Researcher: A tryptophan projects from a helix of Cancer pagurus molt-inhibiting hormone, at the site facing this antibody Fv.

The target sequence is: RVINDDCPNLIGNRDLYKKVEWICEDCSNIFRNTGMATLCRKNCFFNEDFLWCVYATERTEEMSQLRQWVGILGAGRE

The starting design is: VH: QVQLVQSGAEVKKPGASVKVSCKAFGYTSTDDIFHWVRQAPGQGLEWVGWIWMEDDFIRYAQKFQGRVTMTRDTSISTAYMELSRLRSDDTAVYYCARTRLHRISEFDSWGQGTMVTVSS VL: DIQMTQSPSSVSASVGDRVTIACQASQYVKNELNWYQQRPGKAPQLLIYKASTLQSGVPSRFSGSGSGTDFTLTINSLQPEDFATYYCQQSASSSRTFGGGTKLEIK

Predicted starting complex, target first:
Amino acid sequence: RVINDDCPNLIGNRDLYKKVEWICEDCSNIFRNTGMATLCRKNCFFNEDFLWCVYATERTEEMSQLRQWVGILGAGRE
Amino acid sequence: QVQLVQSGAEVKKPGASVKVSCKAFGYTSTDDIFHWVRQAPGQGLEWVGWIWMEDDFIRYAQKFQGRVTMTRDTSISTAYMELSRLRSDDTAVYYCARTRLHRISEFDSWGQGTMVTVSS
Amino acid sequence: DIQMTQSPSSVSASVGDRVTIACQASQYVKNELNWYQQRPGKAPQLLIYKASTLQSGVPSRFSGSGSGTDFTLTINSLQPEDFATYYCQQSASSSRTFGGGTKLEIK
């Protein structure tokens, strides 16, 4: 499984990383596009492709929690 | 349920910039995503990009990278598109369109269009 | 980017005819394919989203089908108000791409 170097607060939060990253893997599988998961992970998931993948995996009701988790993973970023 | 009203027509010279506005009236939300789509005379529709009102996430079509800037002012429910270094082939009607977060694929509301003419 | 190829570019038809318009994506888009109608001098209007779901207020003579890469818009029993240009549009990524359009003209 790919570790995203863009997440400064990954240590201690690997469970959150896996949960968020599964959205990107699911999205890539749904559209049979392996490059989509890479775009989705960019900037520790703080990007427009992640937003679209949350929609595409039918998880928009979880958006608030997902954004909190993304915020935790990115903590300490300037 | 929402009405999108765009700024008026513009005539510009090559090399100038233009900024088009799109104001939303009626039911609006910071979850709304505003798209810009242009149409040159006699031509098809061309997607320019989108901006998400809440988080200022932006995606530009690759063709416009480096020349387009999209901004928004959530306090007045308004999205903006600025296109710089204008060329004659930028002459087009520029539409804004909206999608909602829960249905971000389709454009369910469109502005009336803003004609931008670029001529010497 | 995902390219959308739309055919035919124009079609002439009579009131009452059945018209079929095709749209092909360069990559798998599942059902993330929308159809728009644009009357002369007007902004486009949504007809169909998610390949086959009619937008509210759209007459049932319009239908959409397909998934994956090949999609079809069908207009049964063509009416005078249906003479317009039709566009398909993919939304299978954060960017969007329109087909080249199909102009439907009265015969």

Modeller: All structures and binding effects here come from computed models of the complex, not from measurement. Numbering runs sequentially along each chain rather than following an antibody scheme.

Researcher: VH Ser105, in CDR-H3, rests against target Tyr55. Characterise the effect of VH Ser105Tyr on binding.

Modeller: Unfavourable: predicted binding suffers. The tyrosine finds no stable contact, and VH Ile104 loses target Trp52 and Tyr55. The larger ring probably rearranges the loop, and new backbone hydrogen bonds to Tyr55 do not compensate.

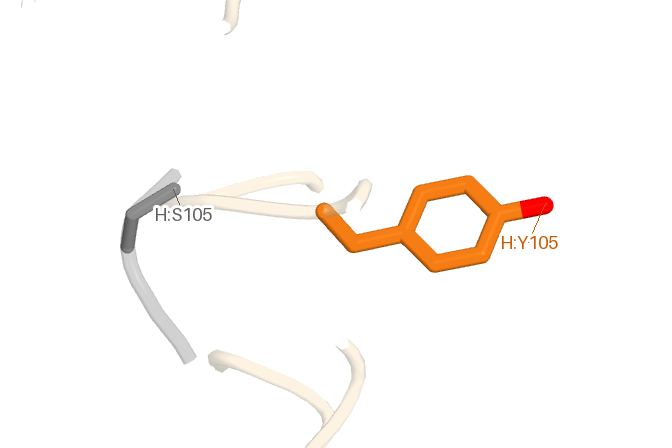
VH Ser105Tyr, with the old binder overlaid on the new pose; close-ups show old side chains gray, new ones orange and any target residues blue. Each close-up shows one of several predicted models, with close polar atoms joined by dashes; the text goes by what most predictions agree on, which may be fewer bonds.

Researcher: VH Ile104 touches target Trp52 and Tyr55. Could VH Ile104Phe weaken the interaction?

Modeller: Unlikely; it is predicted to strengthen it, and this mutant becomes the current lead. Phenylalanine keeps both contacts and adds target Leu51. Its broad ring probably covers this hydrophobic helix face better.

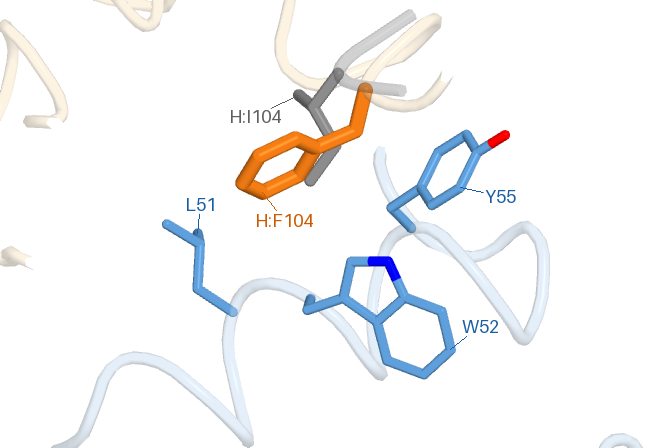
VH Ile104Phe with target Leu51, Trp52 and Tyr55.

Researcher: VH Ile58, in CDR-H2, grazes target Glu48. Does VH Ile58Lys strengthen, weaken or preserve binding?

Modeller: Preserves it, by this prediction, so the current lead stays. Lysine also only grazes Glu48, forming no salt bridge despite their opposite charges.

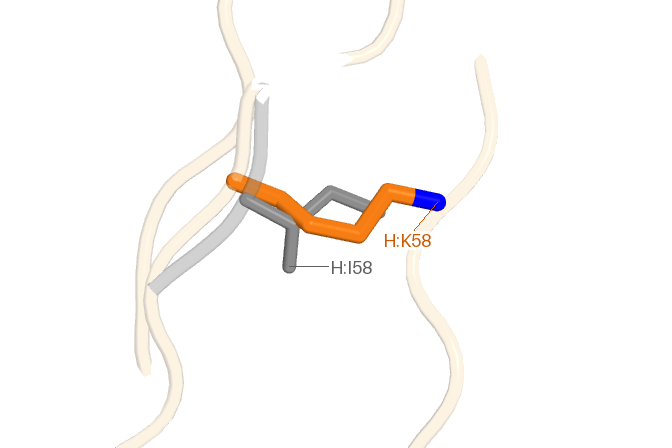
Close-up of VH Ile58Lys.

Researcher: VL Ser93, in CDR-L3, lightly touches target Met36 and Trp52. Characterise the effect of VL Ser93Phe.

Modeller: Unfavourable: modelled binding suffers. The ring packs against target Met36, Leu39, Asp49 and Trp52, but VL Lys50 loses its hydrogen bond to target Tyr55, and VH Leu101 leaves target Thr60. Accommodating the bulk may cost more elsewhere than it gains locally.

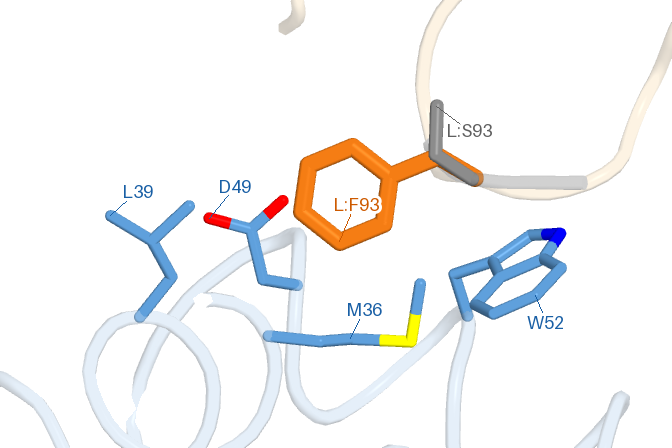
VL Ser93Phe with target Met36, Leu39, Asp49 and Trp52.

Researcher: VL Ser94 hydrogen-bonds to target Asp49 and lies against Trp52. Could VL Ser94Pro weaken the interaction?

Modeller: Unlikely; it is expected to stay similar, and the edit is not kept. Proline gives up the hydrogen bond but packs against both residues, while VL Arg96 reaches target Trp52, plausibly an even trade.

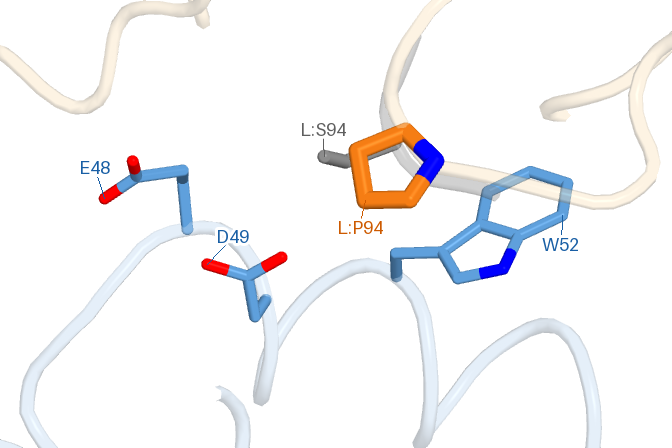
VL Ser94Pro with target Glu48, Asp49 and Trp52.

Researcher: VH Arg103, in CDR-H3, brushes target Tyr55. What is your best estimate for VH Arg103Lys?

Modeller: Predicted binding is preserved, and the current lead stands. Lysine retains the positive charge and the marginal contact, which probably explains why little changes.

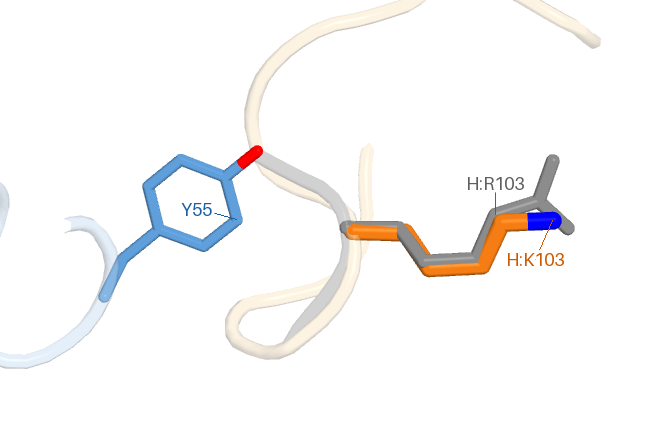
VH Arg103Lys with target Tyr55.

Researcher: VH Glu54, in CDR-H2, just reaches target Arg67. Characterise the effect of VH Glu54Thr.

Modeller: Neutral: computed binding is unaltered, so glutamate stays. Threonine makes similarly faint contact, suggesting that the negative charge contributes little in this design.

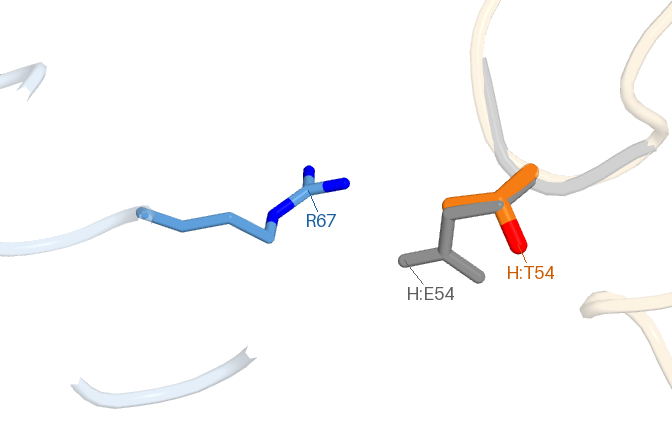
VH Glu54Thr with target Arg67.

Researcher: In CDR-H2, VH Trp52 contacts target Leu51 and Arg67, while VH Arg59 forms salt bridges with target Glu48 and Asp49, near the like-charged Lys42. Could VH Trp52Ile + VH Arg59Lys weaken the interaction?

Modeller: Yes, the prediction is that they weaken it. Lysine keeps both bridges, but isoleucine misses Arg67, and VH Trp50 and Leu101 lose target Leu51. Removing the large ring may loosen this cluster, though neither edit is isolated.

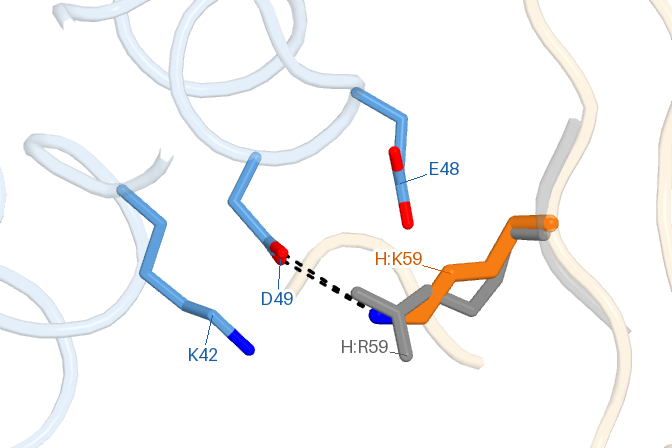
VH Arg59Lys with target Lys42, Glu48 and Asp49.

Researcher: VL Ser91, in CDR-L3, skims target Trp52. Does VL Ser91Ala strengthen, weaken or preserve binding?

Modeller: Preserves it, as modelled, and the current lead is unchanged. Alanine skims the same tryptophan, so the serine hydroxyl seems dispensable.

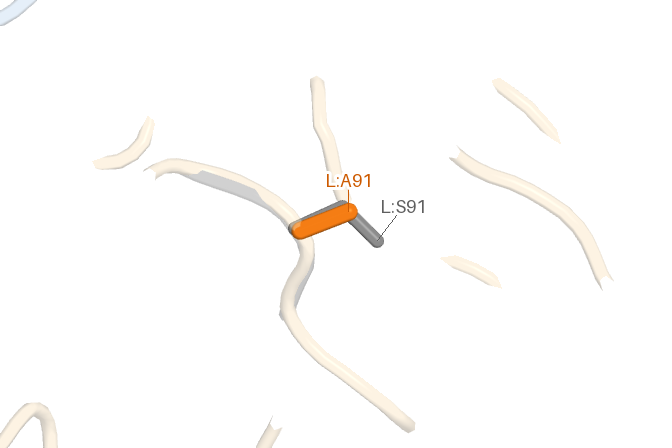
Close-up of VL Ser91Ala.

Researcher: VL Val29, in CDR-L1, has slight contact with target Phe31. Characterise the effect of VL Val29Trp.

Modeller: Neutral: predicted binding is unaltered, so valine stays. Tryptophan spreads across target Ile30, Phe31, Trp52, Tyr55 and Ala56. However, VL Tyr28 loses target Phe31 and Arg32, and VL Lys30 loses target Ile30. The new packing appears merely to replace that of its neighbours.

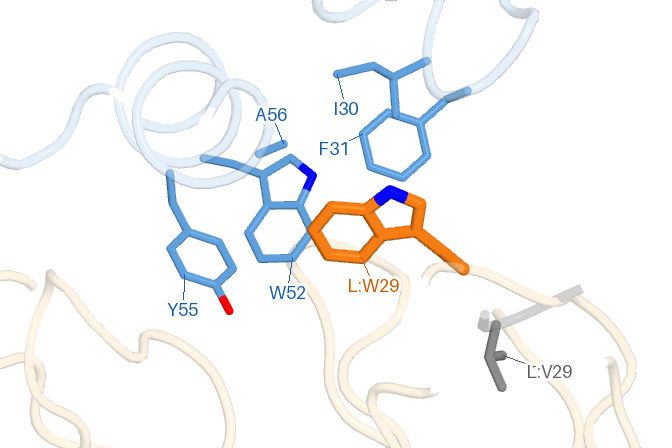
VL Val29Trp with target Ile30, Phe31, Trp52, Tyr55 and Ala56, the old binder overlaid on the new pose.

Researcher: VL Val29 and Ser91 sit at the fringes of target Phe31 and Trp52, respectively. Could VL Val29Phe + VL Ser91Phe weaken the interaction?

Modeller: Yes, and the predicted loss is large. VL Phe29 meets target Phe31 and VL Phe91 meets target Tyr55, but VH Phe104 loses target Leu51, and VL Lys30 loses target Ile30 and Phe31. The rings may crowd out existing packing, though neither can be blamed alone.

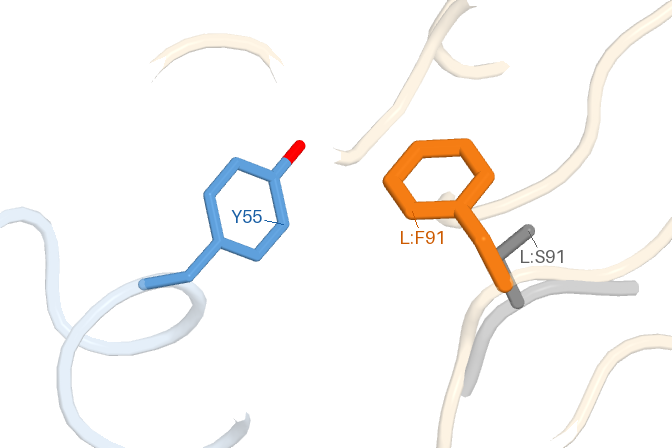
VL Ser91Phe with target Tyr55.

Researcher: VH Phe57, in CDR-H2, lies against target Phe46, Asn47, Glu48 and Leu51. What is your best estimate for VH Phe57Leu?

Modeller: It slightly strengthens predicted binding and joins the current lead. Leucine keeps Asn47 and Leu51, while VH Glu54 gains a salt bridge to target Arg67 and VL Ser91 a backbone hydrogen bond to target Trp52. A smaller hydrophobic residue may let the surfaces settle together.

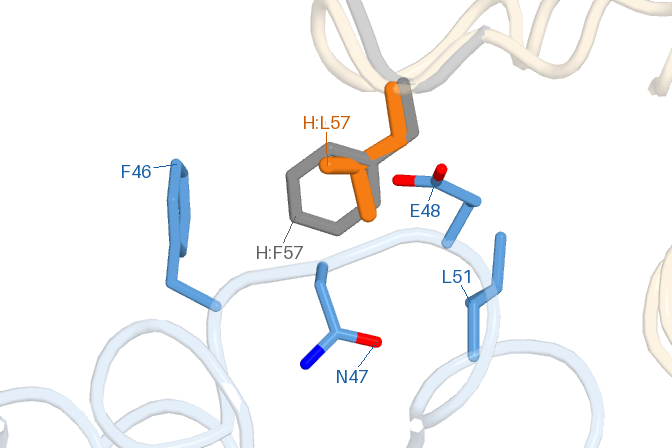
VH Phe57Leu with target Phe46, Asn47, Glu48 and Leu51.

Researcher: VH Thr99, in CDR-H3, has no lasting target contact, and VL Val29 grazes target Phe31. Characterise the effect of VH Thr99Ser + VL Val29Ile.

Modeller: Neutral: modelled binding is unaltered, and neither is kept. Serine stays off the target and isoleucine remains peripheral. Target Arg67 exchanges VH Glu54 for VH Trp52, perhaps at little net cost.

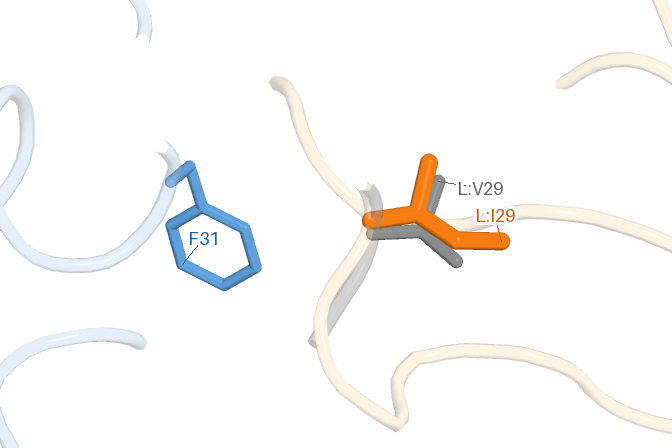
VL Val29Ile with target Phe31.

Researcher: VH Arg103 brushes target Tyr55, and VL Ala92, in CDR-L3, sits against target Phe31. Could VH Arg103Lys + VL Ala92Gly weaken the interaction?

Modeller: Unlikely; a slight strengthening is predicted, making this mutant the current lead. Lysine still brushes Tyr55, and glycine only skims target Phe31 and Trp52. Elsewhere, VH Asp55 gains packing against target Phe46, and VH Ser105 against target Tyr55. The lysine edit alone is neutral in the earlier background, so glycine's small size or flexibility may help, but the gain belongs to the pair.

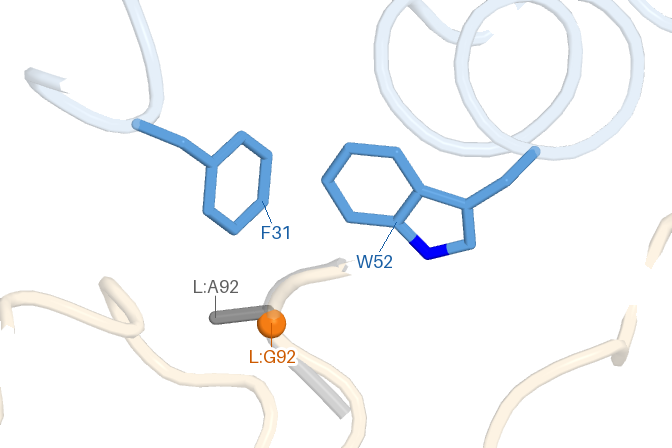
VL Ala92Gly with target Phe31 and Trp52.

Researcher: VH Lys103 hardly meets target Tyr55, and VL Thr53, in CDR-L2, has no consistent target contact. Does VH Lys103Arg + VL Thr53Asn strengthen, weaken or preserve binding?

Modeller: Preserves it, by this prediction, so the current lead stays. Neither new residue engages further. The recently gained packing disappears, as does the bridge from VH Arg59 to target Asp49, so the contacts do not readily explain the tie.

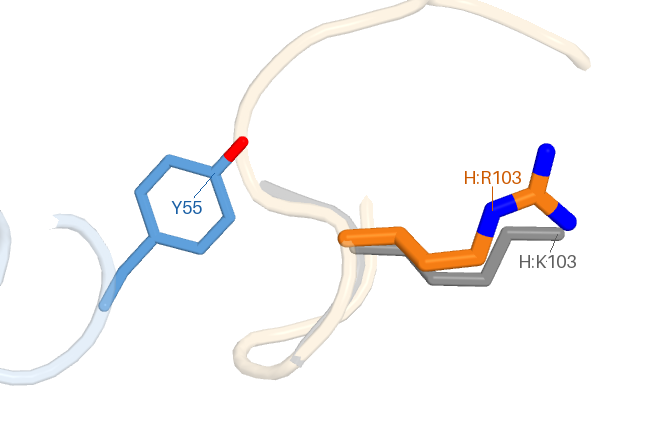
VH Lys103Arg with target Tyr55.

Researcher: VH Trp52 now touches target Leu51 and Met63. Characterise the effect of VH Trp52Tyr.

Modeller: Neutral: computed binding is unaltered, and tryptophan stays. Tyrosine keeps Leu51, loses Met63 and hydrogen-bonds to target Arg67, which also pairs with VH Asp31. Polar gains plausibly offset the lost packing.

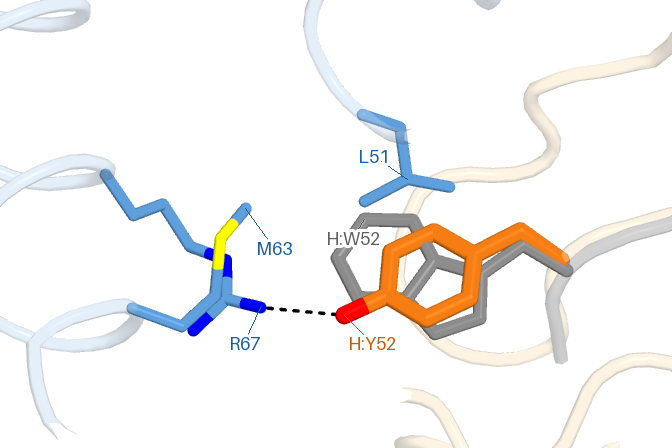
VH Trp52Tyr with target Leu51, Met63 and Arg67.

Researcher: Which design is best overall?

Modeller: The one carrying VH Phe57Leu + VH Arg103Lys + VH Ile104Phe + VL Ala92Gly. It is predicted to bind far better than the start, with a confidently modelled interface.

Its sequence is: VH: QVQLVQSGAEVKKPGASVKVSCKAFGYTSTDDIFHWVRQAPGQGLEWVGWIWMEDDLIRYAQKFQGRVTMTRDTSISTAYMELSRLRSDDTAVYYCARTRLHKFSEFDSWGQGTMVTVSS VL: DIQMTQSPSSVSASVGDRVTIACQASQYVKNELNWYQQRPGKAPQLLIYKASTLQSGVPSRFSGSGSGTDFTLTINSLQPEDFATYYCQQSGSSSRTFGGGTKLEIK

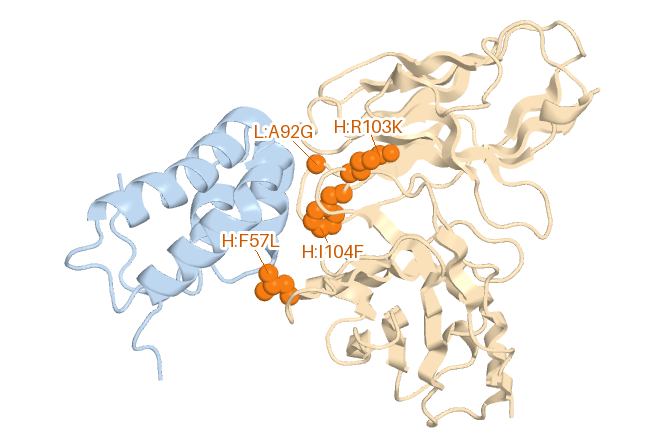
The final complex, with the target pale blue, the binder pale orange and side chains that differ from the start as orange spheres.

Researcher: What does this target want from a binder?

Modeller: The predictions favour covering target Leu51, Trp52 and Tyr55 with an aromatic ring at VH position 104. Hydrophobic VH Trp50, Trp52, Leu57 and Leu101 surround target Leu51. Tyrosine also serves at VH 52, and leucine slightly outdoes phenylalanine at VH 57.

Around that core, the favoured design matches charges: VH Arg59 faces target Glu48 and Asp49, while VH Asp55 and Glu54 face target Arg67. VL Tyr28, Lys30 and Glu32 cover target Phe31, and VL Glu32 and Lys50 hydrogen-bond to target Tyr55.

The predictions also favour small residues at VL 91 to 93, where backbone hydrogen bonds hold target Trp52, and at VH 105. They argue against bulky rings at VH 105 or VL 93, paired phenylalanines at VL 29 and 91, and VH Trp52Ile + VH Arg59Lys. Added bulk appears to help only where it leaves the neighbouring contacts intact.